Nanobody design against prophage protein DUF1660

The target was prophage protein DUF1660 from Leeuwenhoekiella aequorea, possibly a single domain of it.

Target sequence: MNATPSAMSFIKSLKCRVFGHKYQVSKSYKTEQQEYQCLHCQREFTTDDNGEIQPLTPKLKRINEVMEKFYIIKQERQAA

Starting nanobody, numbered sequentially along the chain: QVQLQESGGGLVQAGGSLRLSCAVSGSIFRISALGWYRQAPGKQREFVASILSGGLINYRDSVKGRFTISRDNAKNTVYLQMNSLKPEDTAVYYCNARVPGLGDDDEEYRYWGQGTQVTVSS

Modelled complex:
């Protein structure tokens, strides 16, 4: 029987339950917003408006991306 | 279980400095993040700083450049160096540990110390 992605994800999730998450930066935006990934379970995280870490949802990822686009537009207007 | 004990609070003049300490014990190998929160009278508890497993550090914007979080793994102690203190920094400061829950993958338990009072006078 071949291992599936869900079986590997379950094993990695158990590792986090025993040893906690271990965070690494996975993406940095020009807004200085960052995203992180746990080296154990591969789950993704970001920070809220106050700087506190929280799970990265599809909605939050879209917000991070849109905020960067607006930041770039503002920088281009100021340089023009 | 994780136990947290804060110390180092007190009364200080505006512009002054204090160093808070938090002794951490118990199931420390499960801790994903250690941090500091604060609560002023009549206000909600707010995030101040954290140090994540792996060494990454986050700050509340209003304390960046004035506060420094650090960790001594040999002593199982986390510190908050507070410089250039302002009256608006007056609060009870709480040490916090975040530990993944045993049930749901995204749930985390939060453990709190008893708090230490910081009062900044003008």
């Amino acid at each position: 029987m071949n291992a599936t992605p869900s079986a590997m994800s379950f094993i990695k999730s158990l590792k986090c339950r025993v040893f906690g998450h271990k965070y690494q930066v996975s993406k940095s935006y020009k807004t200085e917003q960052q995203e992180y990934q746990c080296l154990h379970c591969q789950r993704e995280f970001t920070t809220d408006d106050n700087g506190e870490i929280q799970p990265l949802t599809p909605k939050l990822k879209r917000i991070n991306e849109v905020m960067e686009k607006f930041y770039i537009i503002k920088q281009e207007r100021q340089a023009a | 279980q994780v136990q947290l004990q804060e110390s180092g609070g007190g009364l200080v003049q505006a512009g002054g400095s204090l160093r808070l300490s938090c002794a951490v014990s118990g199931s420390i190998f499960r801790i994903s993040a250690l941090g500091w929160y604060r609560q002023a009278p009549g206000k909600q508890r707010e995030f101040v700083a954290s140090i994540l497993s792996g060494g990454l550090i986050n700050y509340r914007d209003s304390v960046k450049g004035r506060f420094t979080i650090s960790r001594d793994n040999a002593k199982n102690t986390v510190y908050l160096q507070m410089n250039s203190l302002k009256p608006e920094d007056t609060a009870v400061y709480y040490c916090n540990a975040r530990v993944p829950g045993l049930g749901d993958d995204d749930e985390e338990y939060r453990y709190w110390g008893q708090g230490t009072q910081v009062t900044v006078s003008s």

All structures and outcomes here were computed, and none has been tested by experiment.

The first candidate carried L102G in the nanobody's CDR3 and ranked about level with the starting design. L102 had only grazed the target's helix at R17, and glycine did the same. The leucine side chain seemed to contribute little in this setting, so removing it cost nothing. The starting design remained the template, the best design so far and the basis for further swaps.

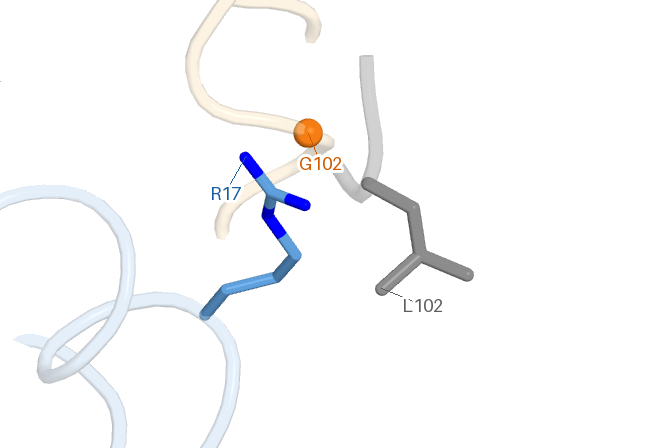
L102G beside target R17, with the old side chain in gray, the new one in orange and the target's residues in blue. In every panel, a dashed line is a polar contact in that particular model; the description keeps to bonds found in a majority of the models.

Swapping L56I in CDR2 together with D104S in CDR3 was predicted to be helpful. Isoleucine lay against the same target strand residues as leucine had, Y23, Q24, V25 and Y36, while position 104 stayed at the fringe of R17. The contacts therefore did not explain the gain. Isoleucine branches closer to the backbone and may have suited the strand surface better, but neither swap was tested alone. Both were carried into the new template.

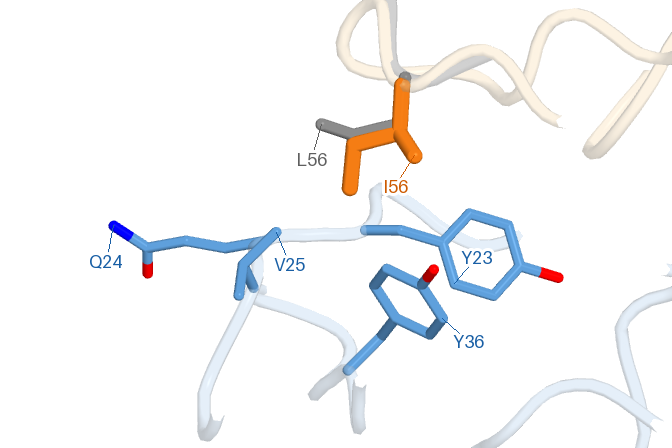
L56I with target Y23, Q24, V25 and Y36.

With S53T in CDR2 and D105G in CDR3, predicted affinity was lower. Threonine preserved the hydrogen bond to the backbone of target H21 and the main-chain pairing with Y23. Glycine at 105 kept a backbone hydrogen bond to target R43 but gave up the aspartate's salt bridge with R17 and hydrogen bond to S13. The binder's D106 picked up a contact with target P55. Losing the carboxylate was a plausible cause, although the extra methyl group at 53 could not be ruled out. Neither swap was kept.

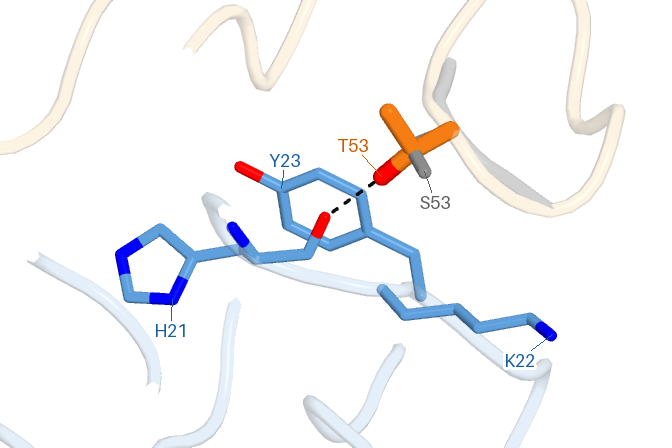
S53T alongside target H21, K22 and Y23.

The next candidate combined S32F in CDR1 with the reversal I56L, and it ranked far worse. The model could not place this nanobody on the target with any confidence, so there were no new contacts to read. In the template, S32 had rested against target H21 and hydrogen-bonded to its backbone. A phenyl ring cannot make that bond and needs much more room. Since leucine at 56 had been compatible with a defined complex in the starting design, suspicion fell mainly on the phenylalanine. The template was unchanged.

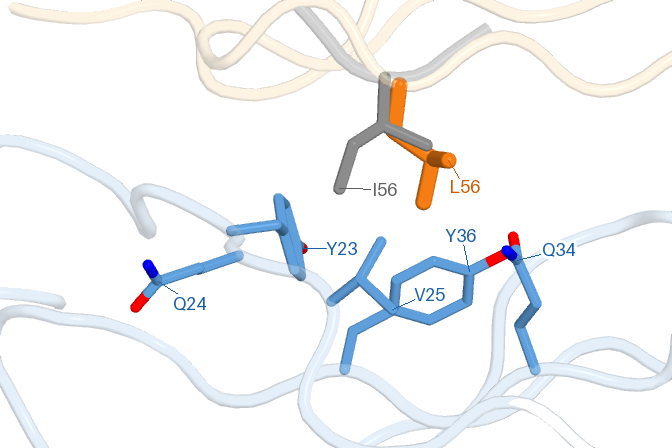
I56L, with the variant laid onto the earlier design's pose, near target Y23, Q24, V25, Q34 and Y36.

S32D, paired with R110S in CDR3, was predicted to bind more weakly. Aspartate touched target G20, H21 and Y23 but lacked the serine's hydrogen bond to the H21 backbone. Serine at 110 made no lasting contact, so the arginine's salt bridge with target E52 disappeared. The binder's D105 also lost its backbone bond to R43. New contacts from binder F47 to target N50, and from binder P100 and L102 to target R17, apparently did not compensate. Both swaps removed a polar interaction and made the nanobody more negative, and either could have been responsible. They were dropped.

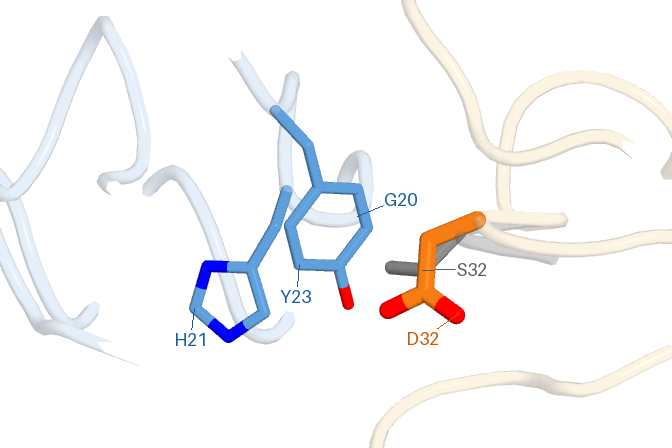
S32D among target G20, H21 and Y23.

N58L, a single swap in CDR2, raised predicted affinity. Asparagine had formed a hydrogen bond to target Y36, whereas leucine settled against T47 and I53. Farther away, binder L102 gained a backbone hydrogen bond to target R17. The result suggested that this part of the target's strands rewarded nonpolar contact more than a hydrogen bond, which can be worth little when water offers the same partnership. This candidate became the template, now carrying L56I, N58L and D104S.

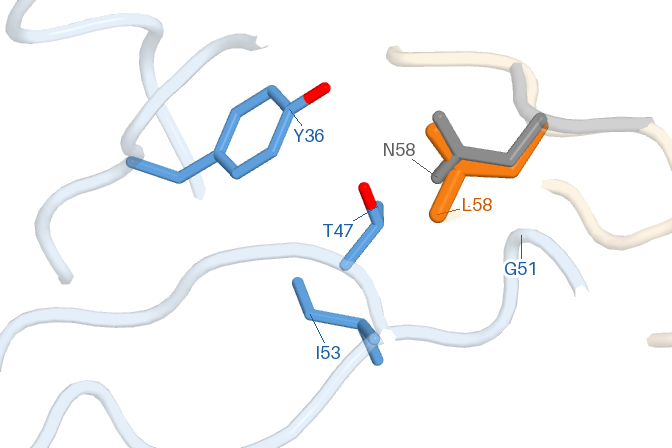
N58L with target Y36, T47, G51 and I53.

The CDR3 swap S104I was predicted to be harmless, with no clear benefit. Where serine had merely brushed target R17, the isoleucine's backbone hydrogen-bonded to it, as did that of binder G103, and binder F29 met target F19. In exchange, binder L102 lost its bond to R17, and D105 lost its links to R17 and S13. The loop appeared to have traded one way of holding the helix for another of similar value. The template kept serine.

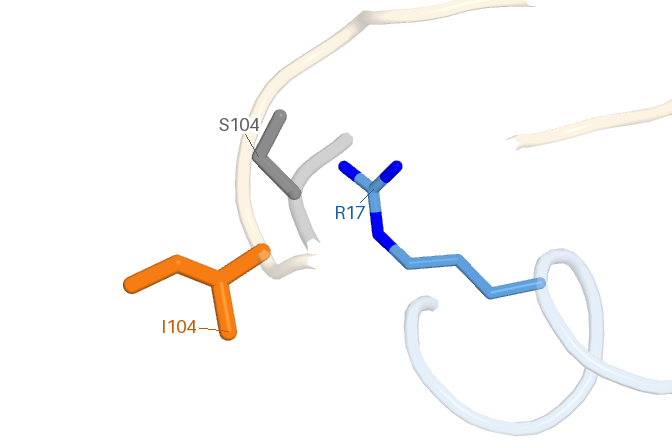
S104I next to target R17.

A candidate with I56L and L58Q, both in CDR2, was predicted to bind much more weakly. Leucine at 56 covered target Y23, Q24 and Y36 as isoleucine had, and also reached V25. Glutamine at 58 gave up the contacts with T47 and I53 for a hydrogen bond to Y36, much like the original asparagine, and binder R60 bonded to target N50. These added interactions did not rescue the design. The result fitted a preference for a nonpolar residue at 58, though the reversal at 56 may have shared in the loss. Neither swap went forward.

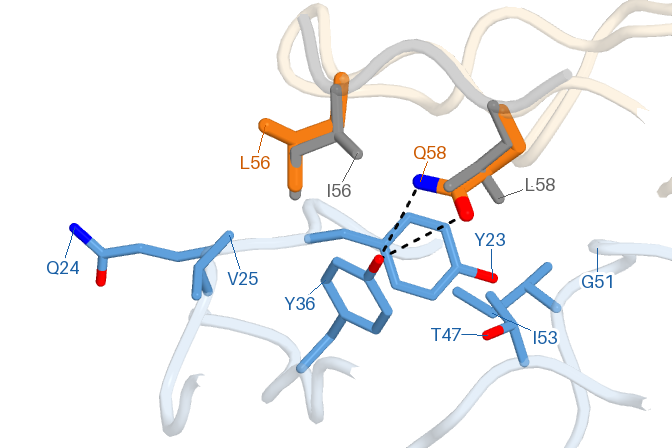
I56L and L58Q against target Y23, Q24, V25, Y36, T47, G51 and I53.

S32D on its own left predicted affinity about the same. This time the aspartate retained a hydrogen bond to the backbone of target H21 while touching G20 and H21. Binder F29 and P100 gained contacts with target F19 and R17 respectively, but binder R98 lost its salt bridge with E52 and its bond to the I53 backbone. Aspartate was thus tolerated at 32, which pointed toward R110S as the costly half of the earlier pair, although the template had changed in between. The swap was not adopted.

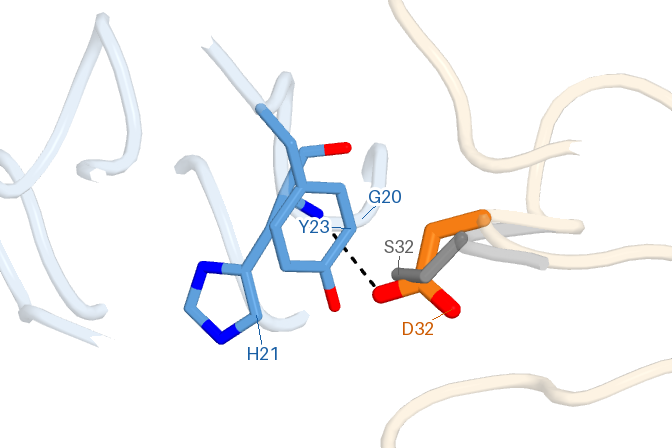
S32D beside target G20, H21 and Y23.

Trimming the CDR3 serine with S104A made no real difference to the ranking. Alanine had no persistent contact with the target, where serine had been marginally in touch with R17, and the backbone bond from binder L102 to R17 was lost. With serine, isoleucine and alanine all ranking alike, the side chain at 104 seemed to matter little. The template stayed as it was.

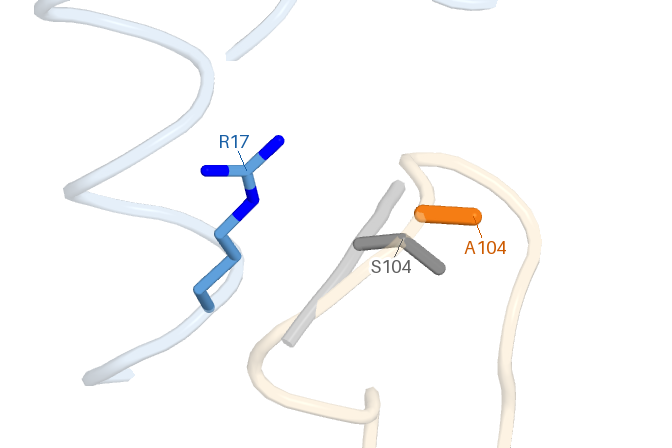
S104A near target R17.

L52W in CDR2 was predicted to be very harmful. Tryptophan lay against target Y23 and I53 just as leucine had, but the surrounding interface changed. Binder R30 and S32 lost their hydrogen bonds to the backbones of target R17 and H21, and the framework residue Y37 no longer rested against target E52. New contacts formed from binder F47 to target N50 and from binder K64 to target E32. The large indole ring had probably shifted the nanobody out of its close fit in a space that suited leucine. L52 was retained.

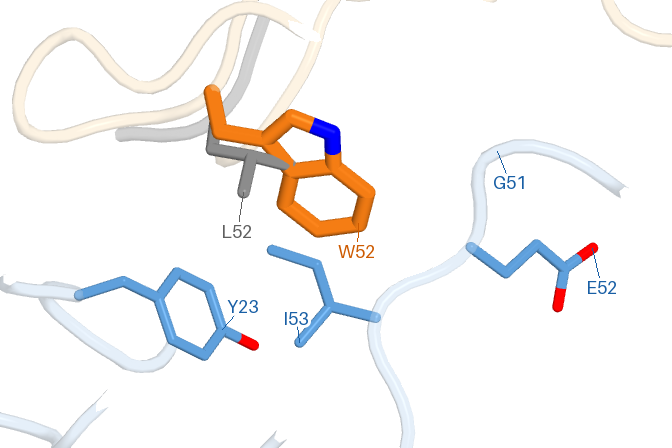
L52W with target Y23, G51, E52 and I53.

With S32N in CDR1, the nanobody was predicted to bind much more tightly. Asparagine kept the hydrogen bond to the backbone of target H21, and its side chain lay against Y23 instead of H21. Binder R30 gained contact with target F19, and binder P100 with target R17. Aspartate, nearly identical in shape, had brought no benefit on the same template, so size alone was an unlikely explanation. The neutral amide, which can donate hydrogen bonds as well as accept them, may have been the better partner for this loop's backbone. S32N joined the template.

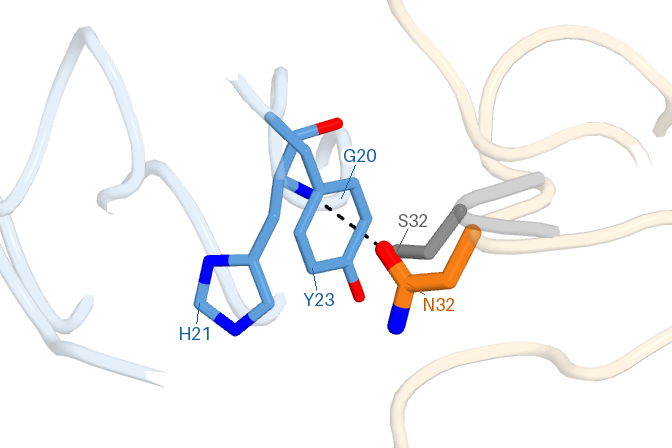
S32N among target G20, H21 and Y23.

The pair L58K in CDR2 and L102A in CDR3 ranked worse. Lysine still touched target T47 and added a hydrogen bond to Y36, but it lost I53. In this template L102 lay against target R17 and V18 and bonded to R17 through its backbone, and alanine kept none of this. Binder F47 and D106 gained contacts with target N50 and P55 respectively. Leucine at 102 had been dispensable in the starting design but was more engaged here, so the loss of nonpolar contact at either position could have mattered. Both leucines stayed.

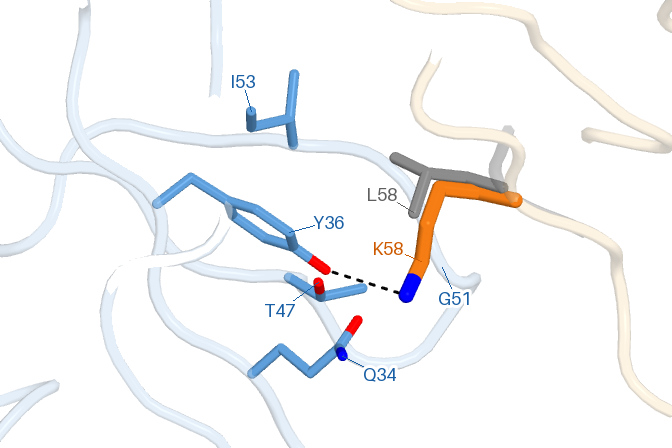
L58K with target Q34, Y36, T47, G51 and I53.

Predicted affinity was far lower for F29V in CDR1 combined with L58S in CDR2. F29 had rested against target F19, which valine scarcely reached, and the neighboring binder R30 lost its contact with F19 too. Serine at 58 only skimmed T47 and G51, leaving I53 behind, while binder F47 gained a contact with N50. Shortening both side chains probably weakened hydrophobic contact at the helix and the strands at once, though their shares could not be separated. The candidate was set aside.

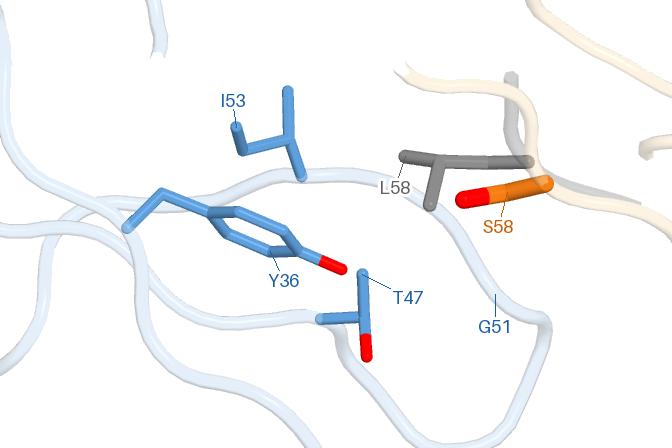
L58S near target Y36, T47, G51 and I53.

I56L in CDR2 with L102Q in CDR3 was predicted to be harmful. Leucine at 56 again added target V25 to the contacts with Y23, Q24 and Y36. Glutamine at 102 stayed only loosely near R17, without the leucine's backbone bond or its contact with V18, and binder D106 gained a contact with target P55. A polar side chain may have been a poor match for that patch of helix. However, every candidate that restored leucine at 56 had ranked worse, always alongside another swap, so the cause remained uncertain. The template was kept.

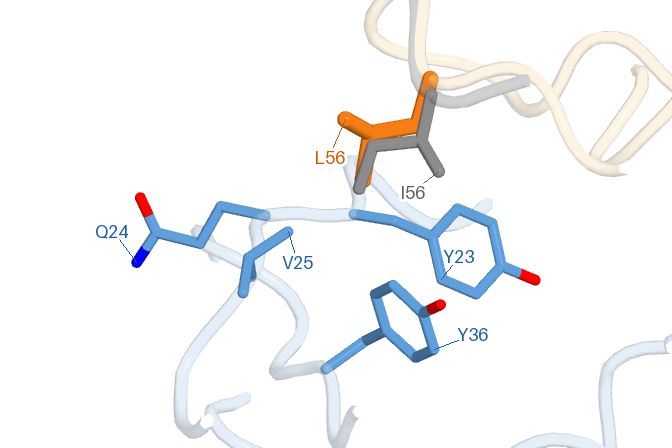
I56L against target Y23, Q24, V25 and Y36.

The CDR3 swap P100I ranked far worse. Proline had sat against target R17 and G20, and isoleucine extended this to C16 and H21. Nearby, however, binder R30 lost its hydrogen bond to the V18 backbone and its contact with F19, and binder L102 lost its bond to R17. Proline's compact ring restricts the backbone and may have held CDR3 in a shape that let both CDR1 and CDR3 meet the helix. Isoleucine could have crowded the site or loosened the loop, and it was not kept.

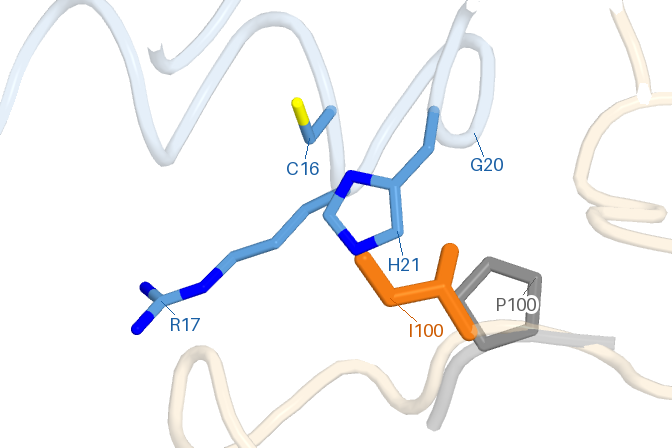
P100I with target C16, R17, G20 and H21.

The best design overall was the template carrying S32N, L56I, N58L and D104S. It ranked far better than the starting nanobody, and its interface was predicted with confidence.

Final sequence: QVQLQESGGGLVQAGGSLRLSCAVSGSIFRINALGWYRQAPGKQREFVASILSGGIILYRDSVKGRFTISRDNAKNTVYLQMNSLKPEDTAVYYCNARVPGLGSDDEEYRYWGQGTQVTVSS

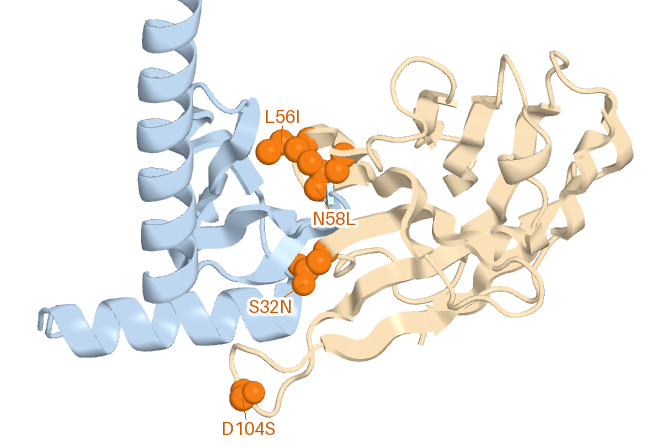
The whole final complex, with the target in pale blue, the nanobody in pale orange and the side chains that differ from the start as orange spheres.

Against the target's strands, the predictions favored medium-sized aliphatic side chains on the binder: L52 against Y23 and I53, L58 against T47 and I53, and, less certainly, I56 against Y23, Q24 and Y36. At the target's H21 loop they favored the neutral amide of N32, with binder S53 also bonding to the H21 backbone and pairing with Y23. Along the target's helix they favored the compact P100, supported by binder F29, R30 and L102 around R17, V18 and F19. The final model also matched charges, with binder R98 and R110 at target E52, D105 at R17 and D106 at R43, although no swap tested one of these residues alone.

The clearest things to avoid were tryptophan at binder position 52 and isoleucine in place of P100. Evidence from paired swaps also argued against a bulky aromatic at 32, polar or charged residues at 58, and stripping the side chains from F29, D105 or R110, or from L102 once it engaged the helix. Position 104 accepted varied side chains. Extra contacts at a swapped position did not reliably raise predicted affinity, and the predictions favored side chains that fitted while leaving their neighbors' interactions intact.